# Side-chain replacements in a nanobody against an AraC effector-binding protein

The target is an AraC effector-binding domain-containing protein from Vibrionaceae, possibly a single domain of it.

Target sequence: MDVKQTTLGTVLCIRKHLTLPEVGHVSQDCCSAILDIIDRSALTVTGPWHFVSYGLPDDTESEFEIEFCLPVVGDGPEALAHQAEYHTLPAFRCATRQYSGELSGLFEHGYRPLLEAIKAEGYELTGESREVYHQWFGPGSADNVIEIQFGIRDAD

Starting nanobody, numbered sequentially along the chain: EVQLVESGGGLVQPGGSLRLSCAASGRSDRGIAMGWYRQAPGKGRELVAGIDWVTGTKGYADSVKGRFTISRDNAKNTLYLQMNSLRPEDTAVYYCAFQGGPLAFLLKGTDAYWGQGTLVTVSS

Co-folded model of the target and the binder:
């Protein structure tokens, strides 16, 4: 577990309010829409996908807010299709863990150890979390590199 | 909606070569990742090769490294798999897939768009 502060700058994003079972197909649709916008513009991608969650649940029934974000620079259209928007993400203090492997191992080898370490250190969760896809080849690849970030603050 | 059509399979002798193609229609084939999977009889589907769309990085299963090359042609909206030095153990149905990267711990992250597959048989 590492603790850091990140600043991502301007992202092109689509915000959704959904349940965990819906994320798979909604993310595919949203990511495809974001790339279509970039293809038709002078925008340049500057980093990996960031999936930003607010109030990430541990059940399949609770709705939560998620943003599918891709960092960009350049001249893009002021009006965007597909409910996309430009967003500048604020500075983010987080506890982080990088996981390498198949998607099926992400909880046991990524989320669980990170959440246990956060609790052991006595941090409070802010409610914001992110998945950063440094390297993504699909759910069955052993070569995926996914960074999990939980927003933290000191207990007081 | 994305439709994926694989082609280029066939019967080939050991040591031979084939080039598989995957044509995508509808949305771009550039989601988060695009890749080739294979399924041998009685076995599970395994990743053979993938491209990370954002970084451009290519990944290969250890069993095919140095023999297979993944590539794409954005103008033709087509993904390719060049397969060289084929072996009998490469016999399988080959699928292309468009992949998302969902949150994992409660998700069915395997809901990829799949094509119908193309059969590759490597036999003397």
């Amino acid at each position: 577990m590492d603790v850091k502060q990140t600043t991502l700058g301007t992202v092109l994003c689509i915000r959704k309010h959904l349940t965990l079972p819906e994320v798979g197909h909604v993310s595919q649709d949203c990511c495809s829409a974001i790339l279509d916008i970039i293809d038709r513009s002078a925008l340049t991608v500057t980093g990996p996908w960031h999936f930003v969650s607010y109030g990430l649940p541990d059940d399949t029934e609770s709705e939560f807010e998620i943003e599918f974000c891709l960092p960009v620079v350049g001249d893009g259209p002021e009006a965007l299709a597909h409910q996309a928007e430009y967003h500048t993400l604020p500075a983010f203090r987080c506890a982080t863990r990088q996981y390498s492997g198949e998607l099926s191992g992400l909880f046991e080898h990524g989320y669980r150890p990170l959440l246990e370490a956060i609790k052991a250190e006595g941090y409070e969760l802010t409610g914001e979390s992110r998945e950063v896809y440094h390297q993504w080849f699909g759910p069955g690849s052993a070569d995926n590199v996914i960074e999990i970030q939980f927003g933290i603050r000191d207990a007081d | 909606e994305v439709q994926l059509v694989e082609s280029g399979g066939g019967l080939v002798q050991p040591g031979g070569s084939l080039r598989l193609s995957c044509a995508a229609s509808g949305r771009s084939d550039r989601g988060i990742a695009m890749g080739w999977y294979r399924q041998a009889p009685g076995k599970g589907r395994e990743l053979v090769a993938g491209i990370d769309w954002v970084t451009g990085t290519k990944g290969y299963a250890d069993s095919v490294k140095g023999r297979f090359t993944i590539s794409r042609d954005n103008a033709k909206n087509t993904l390719y798999l060049q397969m060289n030095s084929l072996r009998p153990e490469d016999t399988a149905v080959y699928y292309c897939a468009f992949q998302g990267g969902p949150l994992a711990f409660l998700l069915k992250g395997t809901d990829a768009y799949w094509g119908q597959g193309t059969l590759v048989t490597v036999s003397s």

All structures and binding effects here are model predictions, and experiments might show something different.

## V54L

Binder Val54, in CDR2, rests against the target's Trp49. With V54L, the binder is predicted to grip the target better, and this mutant becomes the running best.

Leu54 keeps the Trp49 contact and also reaches target Leu70, while binder Arg30 gains a hydrogen bond to the backbone of target Leu35. Leucine is one carbon longer than valine, which probably lets it cover more of this hydrophobic patch.

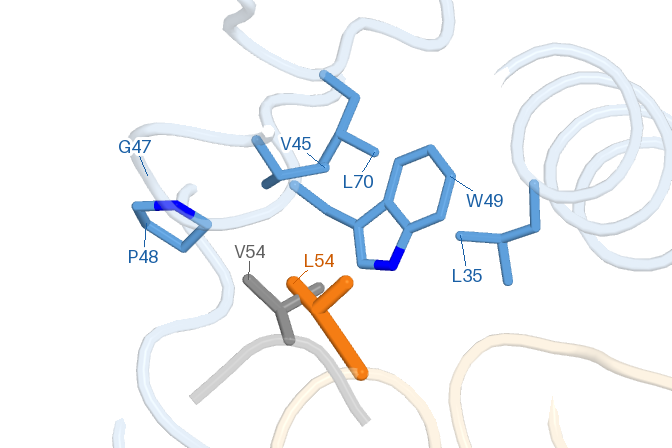
V54L near target Trp49 and Leu70, with the old side chain in gray, the new one in orange and target residues in blue. Here and below, any dashes link polar atoms that lie close in one sampled model; the discussion ignores those that don't recur across predictions.

## G50D

Gly50, in the binder's CDR2, only grazes target Phe137. G50D is a large predicted loss for binding, so glycine stays.

The mutant has no reliable pose from which to read contacts. Glycine has no side chain, and the likeliest explanation is that there is little room for one here. A charge beside an aromatic ring may add to the cost.

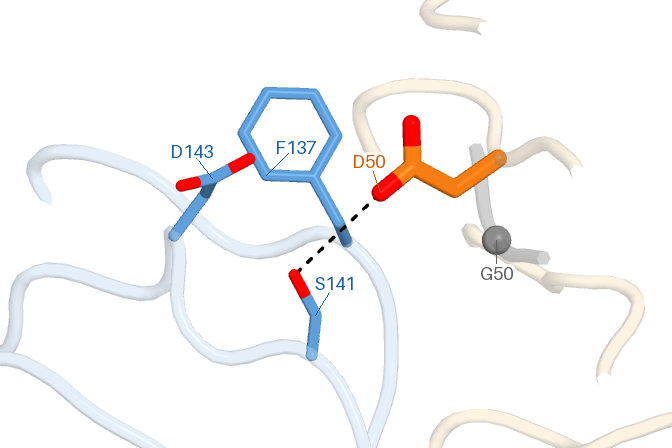
G50D with target Phe137, Ser141 and Asp143.

## F105M

Binder Phe105, in CDR3, makes no consistent contact with the target at this stage. The prediction for F105M places it about level with the running best, and it is not carried forward.

Met105 lies against target Leu20 and Leu56. Binder Arg30 picks up target Asp36 but loses its hydrogen bond to Leu35. Either hydrophobic side chain seems acceptable at 105, and new contacts need not add up to a gain.

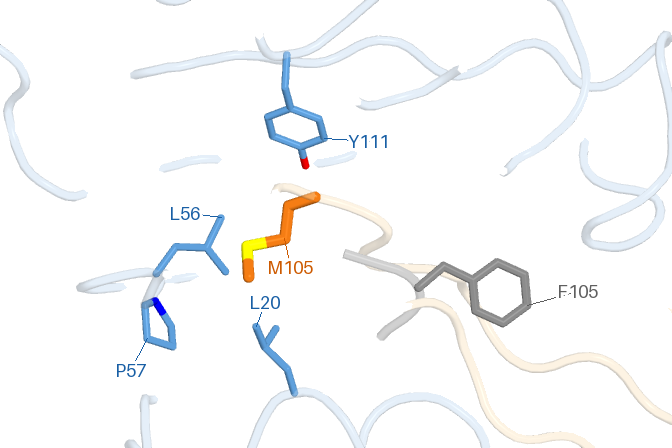
F105M near target Leu20 and Leu56, with the old binder laid onto the new pose.

## A33S

Ala33, in the binder's CDR1, sits against target Trp136 and Phe137. With A33S, the binder is expected to hold the target about as well as before, and alanine is retained.

Ser33 keeps both contacts and adds a hydrogen bond to Trp136, while binder Arg30 loses its bond to the target's Leu35 backbone. Serine is probably small enough to fit, but its new bond may only repay the cost of taking a hydroxyl out of water.

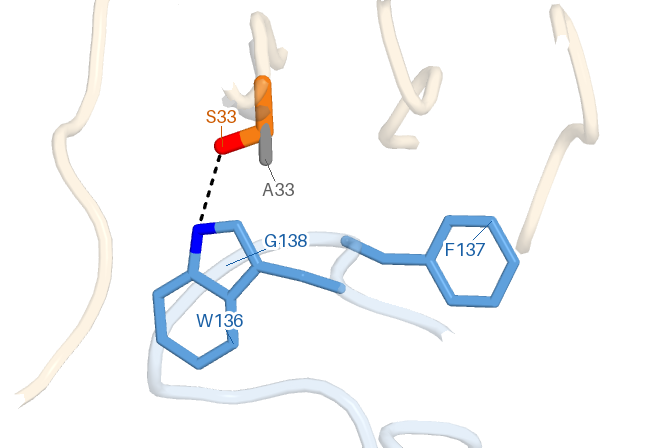
A33S with target Trp136, Phe137 and Gly138.

## A33L

The same binder alanine, nestled against target Trp136 and Phe137, now becomes leucine. A33L is computed to be a heavy loss for binding and is dropped.

No dependable pose emerges. Leucine would normally suit aromatic neighbors, so the tolerance of serine points to size as the probable obstacle.

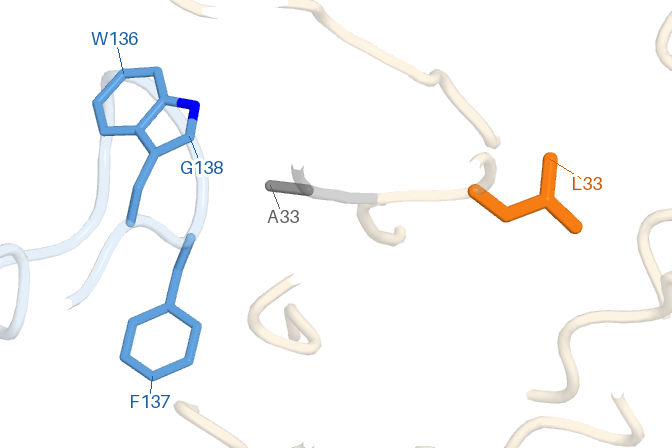
A33L near target Trp136 and Phe137, with the mutant laid onto the earlier design's pose.

## G59Y

Binder Gly59, in CDR2, makes only glancing contact with target Phe137 and Asp143. Modelling puts G59Y far above the running best, and it joins V54L in the design.

Tyr59 lies across target Phe137, Ser141 and Asp143. Elsewhere, binder Arg30 gains contact with target Asp36, and binder Leu47 loses target Gly140. This glycine apparently left a usable surface uncovered. Tyrosine suits such a mixed patch, with a ring for the phenylalanine and a hydroxyl compatible with polar neighbors.

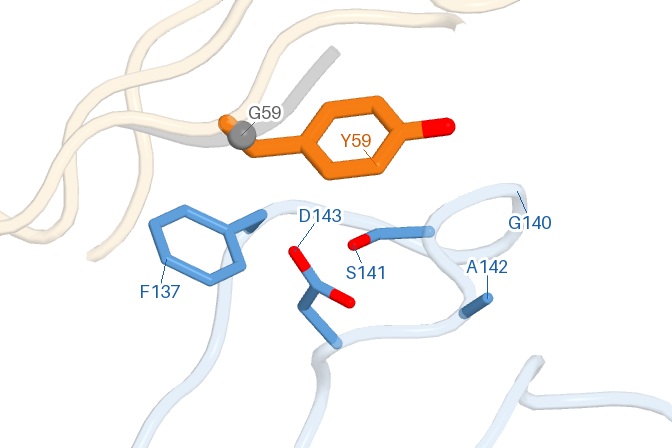
G59Y with target Phe137, Ser141, Asp143 and neighboring loop residues.

## G101S

Gly101, in the binder's CDR3, hydrogen-bonds through its backbone to target Ser27. With G101S, the predicted grip on the target is much weaker, so the running best is unchanged.

Ser101 keeps that bond, touches target Phe51 and adds a hydrogen bond to target Tyr133. Among other shifts, binder Arg30 loses target Asp36 and binder Leu106 loses target Leu20. The contacts alone do not explain so large a drop. The loop may need glycine's small size or its freedom to adopt unusual backbone angles.

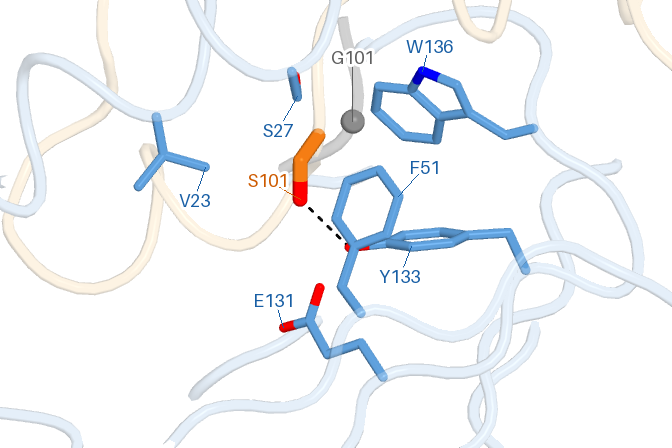
G101S with target Ser27, Phe51, Tyr133 and Trp136.

## D52T

Binder Asp52, in CDR2, forms a hydrogen bond to the backbone of target Trp136 and leans on Phe137. D52T is a major loss for modelled binding and is set aside.

The mutant cannot be placed on the target with confidence. Threonine can form hydrogen bonds, but it is shorter, uncharged and branched close to the backbone, so it probably cannot reproduce the carboxylate's geometry.

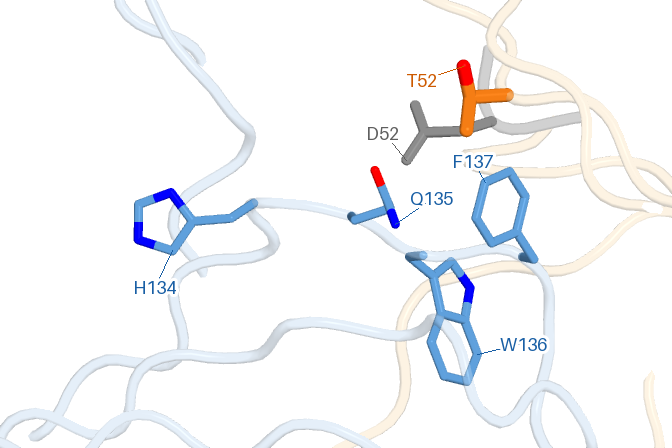
D52T beside the target stretch from His134 to Phe137.

## L103S

The binder's Leu103, in CDR3, is surrounded by target Leu20, Val23, Leu56, Phe64, Ile66 and Glu131. Computed binding for L103S falls far below the running best, and leucine stays.

Ser103 touches only Val23, and the binder's CDR1 contacts also rearrange. Leucine appears to plug a largely hydrophobic pocket that a small polar side chain leaves unfilled.

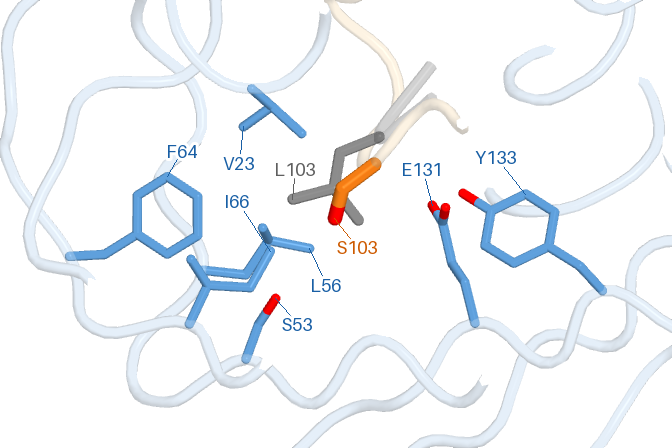
L103S among target Val23, Leu56, Phe64, Ile66 and Glu131.

## L107E

Binder Leu107, also in CDR3, now just brushes target Leu20, Pro21 and Thr60. With L107E, the binder is predicted to hold the target more tightly, and the running best becomes V54L/G59Y/L107E.

Glu107 makes only a faint contact with target Ser104. Binder Arg30 gains packing and a backbone hydrogen bond with target Ser32, while binder Leu106 loses target Asp59. No direct contact accounts for the gain. Perhaps a water-loving side chain suits this peripheral position and lets the loop settle differently.

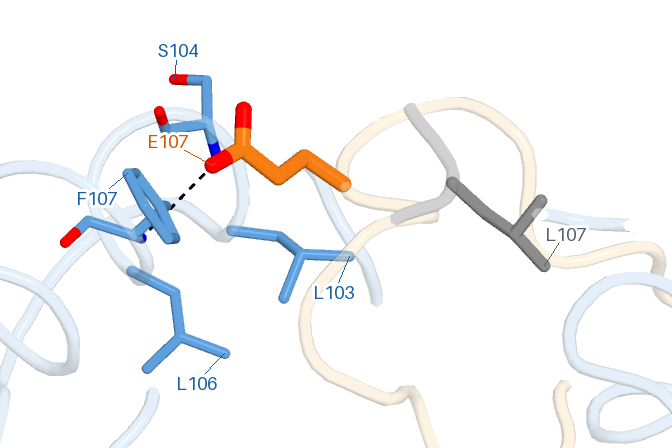
L107E near target Leu103, Ser104, Leu106 and Phe107, with the old binder laid onto the new pose.

## T57S

Thr57, in the binder's CDR2, hydrogen-bonds to target Gln135 and rests on Phe137. T57S is essentially binding-neutral in the prediction and is not adopted.

Ser57 preserves both interactions. The two residues share a hydroxyl, and threonine's extra methyl group seems to contribute little.

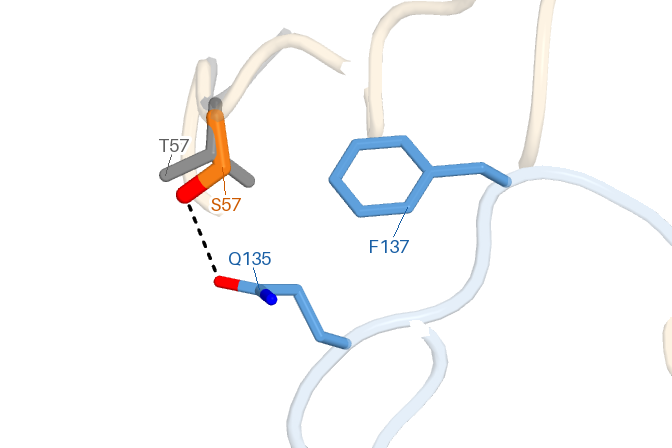
T57S with target Gln135 and Phe137.

## A33K

Binder Ala33, still against target Trp136 and Phe137, is next replaced with lysine. A33K is predicted to land far below the running best and is discarded.

As with leucine, no trustworthy pose is found. Alanine and serine are accepted while both larger residues are not, which suggests a tight size limit. Burying lysine's charge could be a further penalty.

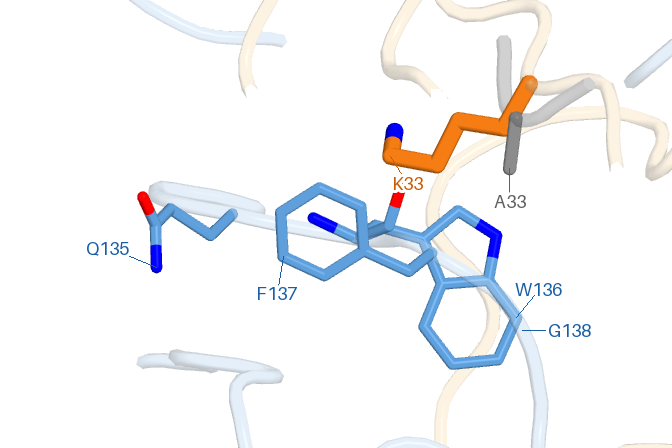
A33K near target Trp136 and Phe137, with the mutant laid onto the earlier design's pose.

## I32R

Binder Ile32, in CDR1, touches target Cys31 and makes a backbone hydrogen bond to Gln28. With I32R, the modelled binder grips the target much worse, so isoleucine remains.

Arg32 reaches target Cys31, Trp49, Phe51, Tyr133 and Trp136. However, the Gln28 bond disappears, as do the hydrogen bonds from binder Glu1 and Ser28 to target Asp29. Arginine can stack on aromatic rings, but here it probably buries a charge without an acidic partner and disturbs the neighboring bonds.

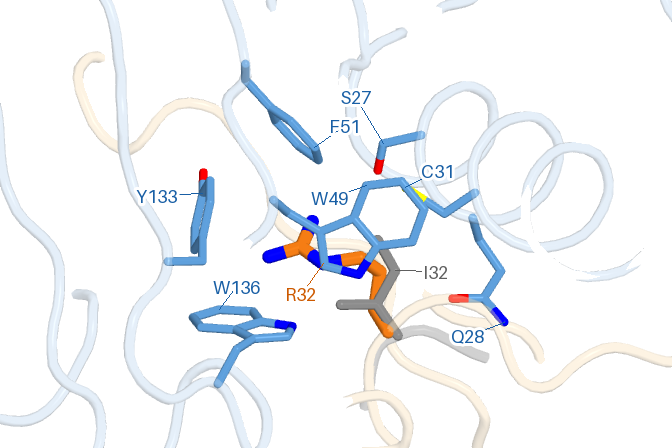
I32R with target Cys31, Trp49, Phe51, Tyr133 and Trp136.

## G100P

Gly100, in the binder's CDR3, makes a backbone hydrogen bond to target Trp136. G100P comes out as a large loss for predicted binding and is not kept.

Pro100 retains the bond and touches target Gly24. Its neighbors fare less well: binder Gly101 loses its bond to target Ser27, and binder Gln99 loses contact with Trp136. Proline's ring restricts the backbone, which may prevent the loop from lining up these interactions together.

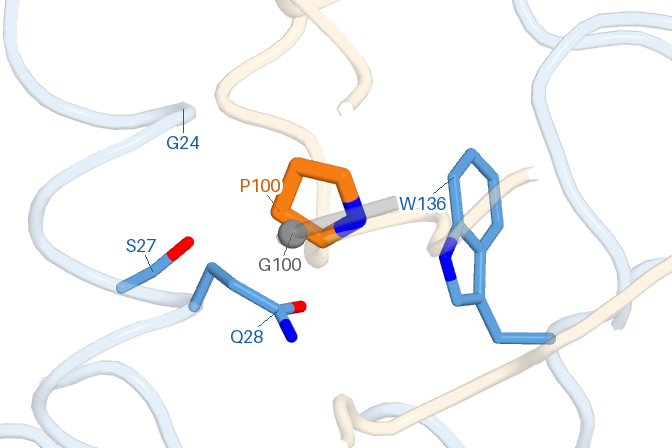
G100P with target Gly24, Ser27, Gln28 and Trp136.

## R27S

Binder Arg27, in CDR1, only skims target Ser32 and His82 in the running best. The calculation puts R27S roughly level with that design, and arginine stays.

Ser27 of the binder keeps a faint contact with target Ser32. Removing a long, charged side chain with so little effect suggests that this position lies at the rim of the interface.

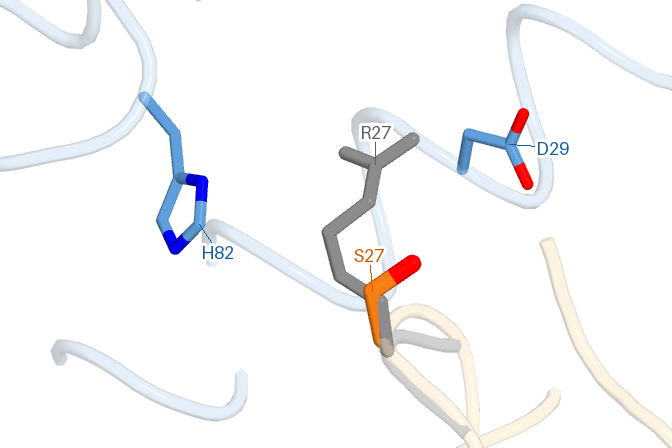
R27S near target Asp29 and His82.

## G50Y

Binder Gly50, in marginal contact with target Phe137, now becomes tyrosine. With G50Y, the binder is expected to grip the target far less well, and the replacement is dropped.

Tyr50 meets target Pro139, and the binder shifts on the target. Binder Pro102 gains target Val23 and Phe51, but hydrogen bonds to target Gln28 and Asp29 are lost. Since both aspartate and tyrosine do badly, lack of space is a better explanation than charge alone. The same replacement helps at position 59, so a lightly touching glycine does not always mark room to build.

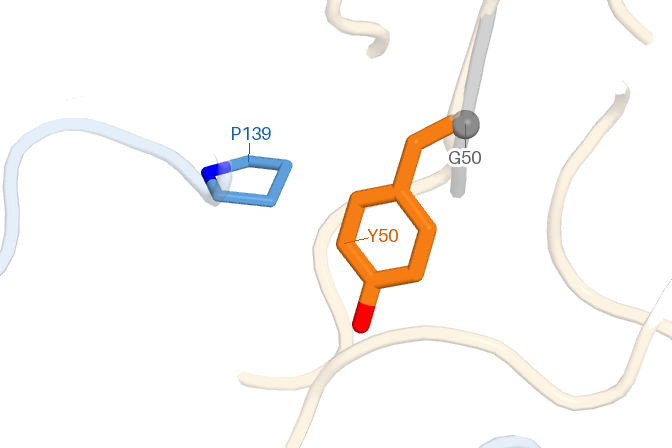
G50Y beside target Pro139, with the old binder laid onto the new pose.

## D52V

Binder Asp52, bonded to the target's Trp136 backbone and touching Phe137, is replaced with valine. D52V is a steep loss for computed binding, so aspartate is retained.

Val52 still touches Phe137 but cannot make the side-chain hydrogen bond, and binder Leu54 loses target Pro48. Together with the threonine result, this suggests that the site needs aspartate's well-placed acceptor. Both substitutes also branch near the backbone, which may contribute.

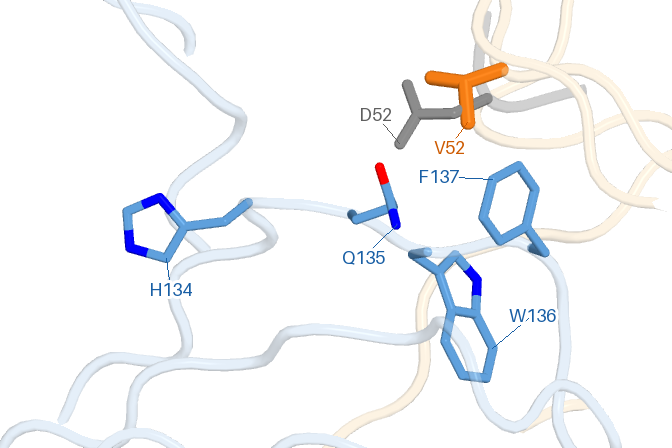
D52V with target His134, Gln135, Trp136 and Phe137.

## G101N

Binder Gly101, whose backbone bonds to target Ser27, is replaced with asparagine. The prediction places G101N far below the running best, and glycine stays.

Asn101 keeps the Ser27 bond, touches target Phe51, Tyr133 and Trp136, and hydrogen-bonds to Trp136. Meanwhile, binder Gln99 loses Trp136 and binder Glu1 loses its bond to target Asp29. As with serine, added local contacts accompany a worse result, again suggesting that glycine's size or flexibility matters more.

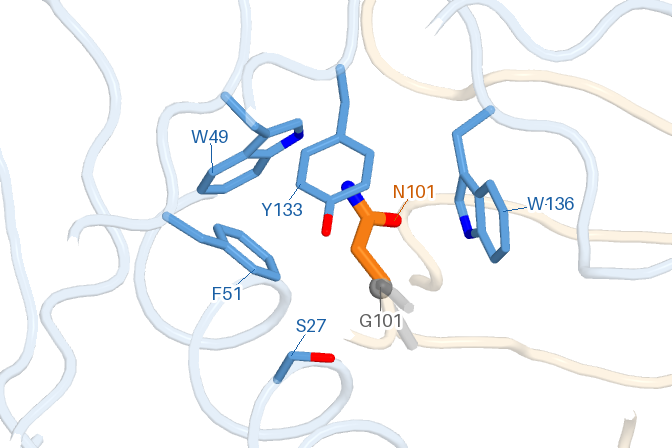
G101N among target Ser27, Trp49, Phe51, Tyr133 and Trp136.

## The final design: V54L/G59Y/L107E

The best design overall carries V54L/G59Y/L107E. It has a confidently modelled interface and is predicted to bind far better than the starting nanobody, with G59Y providing the largest step.

Final sequence: EVQLVESGGGLVQPGGSLRLSCAASGRSDRGIAMGWYRQAPGKGRELVAGIDWLTGTKYYADSVKGRFTISRDNAKNTLYLQMNSLRPEDTAVYYCAFQGGPLAFLEKGTDAYWGQGTLVTVSS

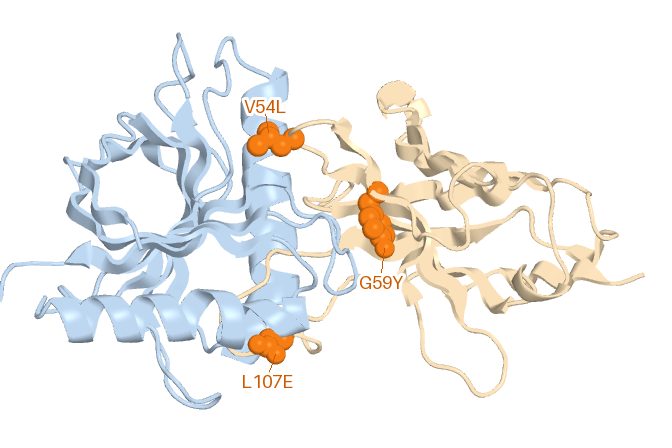
The whole final complex, with the target in pale blue, the binder in pale orange and side chains that differ from the start as orange spheres.

## What this target wants from a binder

Around target Trp136 and Phe137, the predictions favor a close fit: alanine or serine at binder position 33, glycine at 50, aspartate at 52 and a small hydroxyl-bearing residue at 57. Extra bulk pays at binder Tyr59, which covers target Phe137, Ser141 and Asp143, and at binder Leu54, which reaches target Leu70.

In CDR3, they favor glycines at 100 and 101, whose backbones bond to target Trp136 and Ser27, and leucine at 103 to fill the pocket around target Val23, Leu56 and Phe64. Binder position 105 accepts phenylalanine or methionine, and 107 prefers glutamate to leucine for reasons that remain unclear.

In CDR1, isoleucine is favored over arginine at 32, while 27 tolerates a much smaller residue. Binder Arg30 forms salt bridges with target Asp36 and Asp39 in the final model, although no mutant tests its importance.

The predictions argue against large side chains at binder positions 33 and 50, losing the carboxylate at 52, stiffening or crowding the CDR3 glycines, and putting a small polar residue at 103. They favor covering open surface while preserving the existing hydrogen bonds and pocket contacts.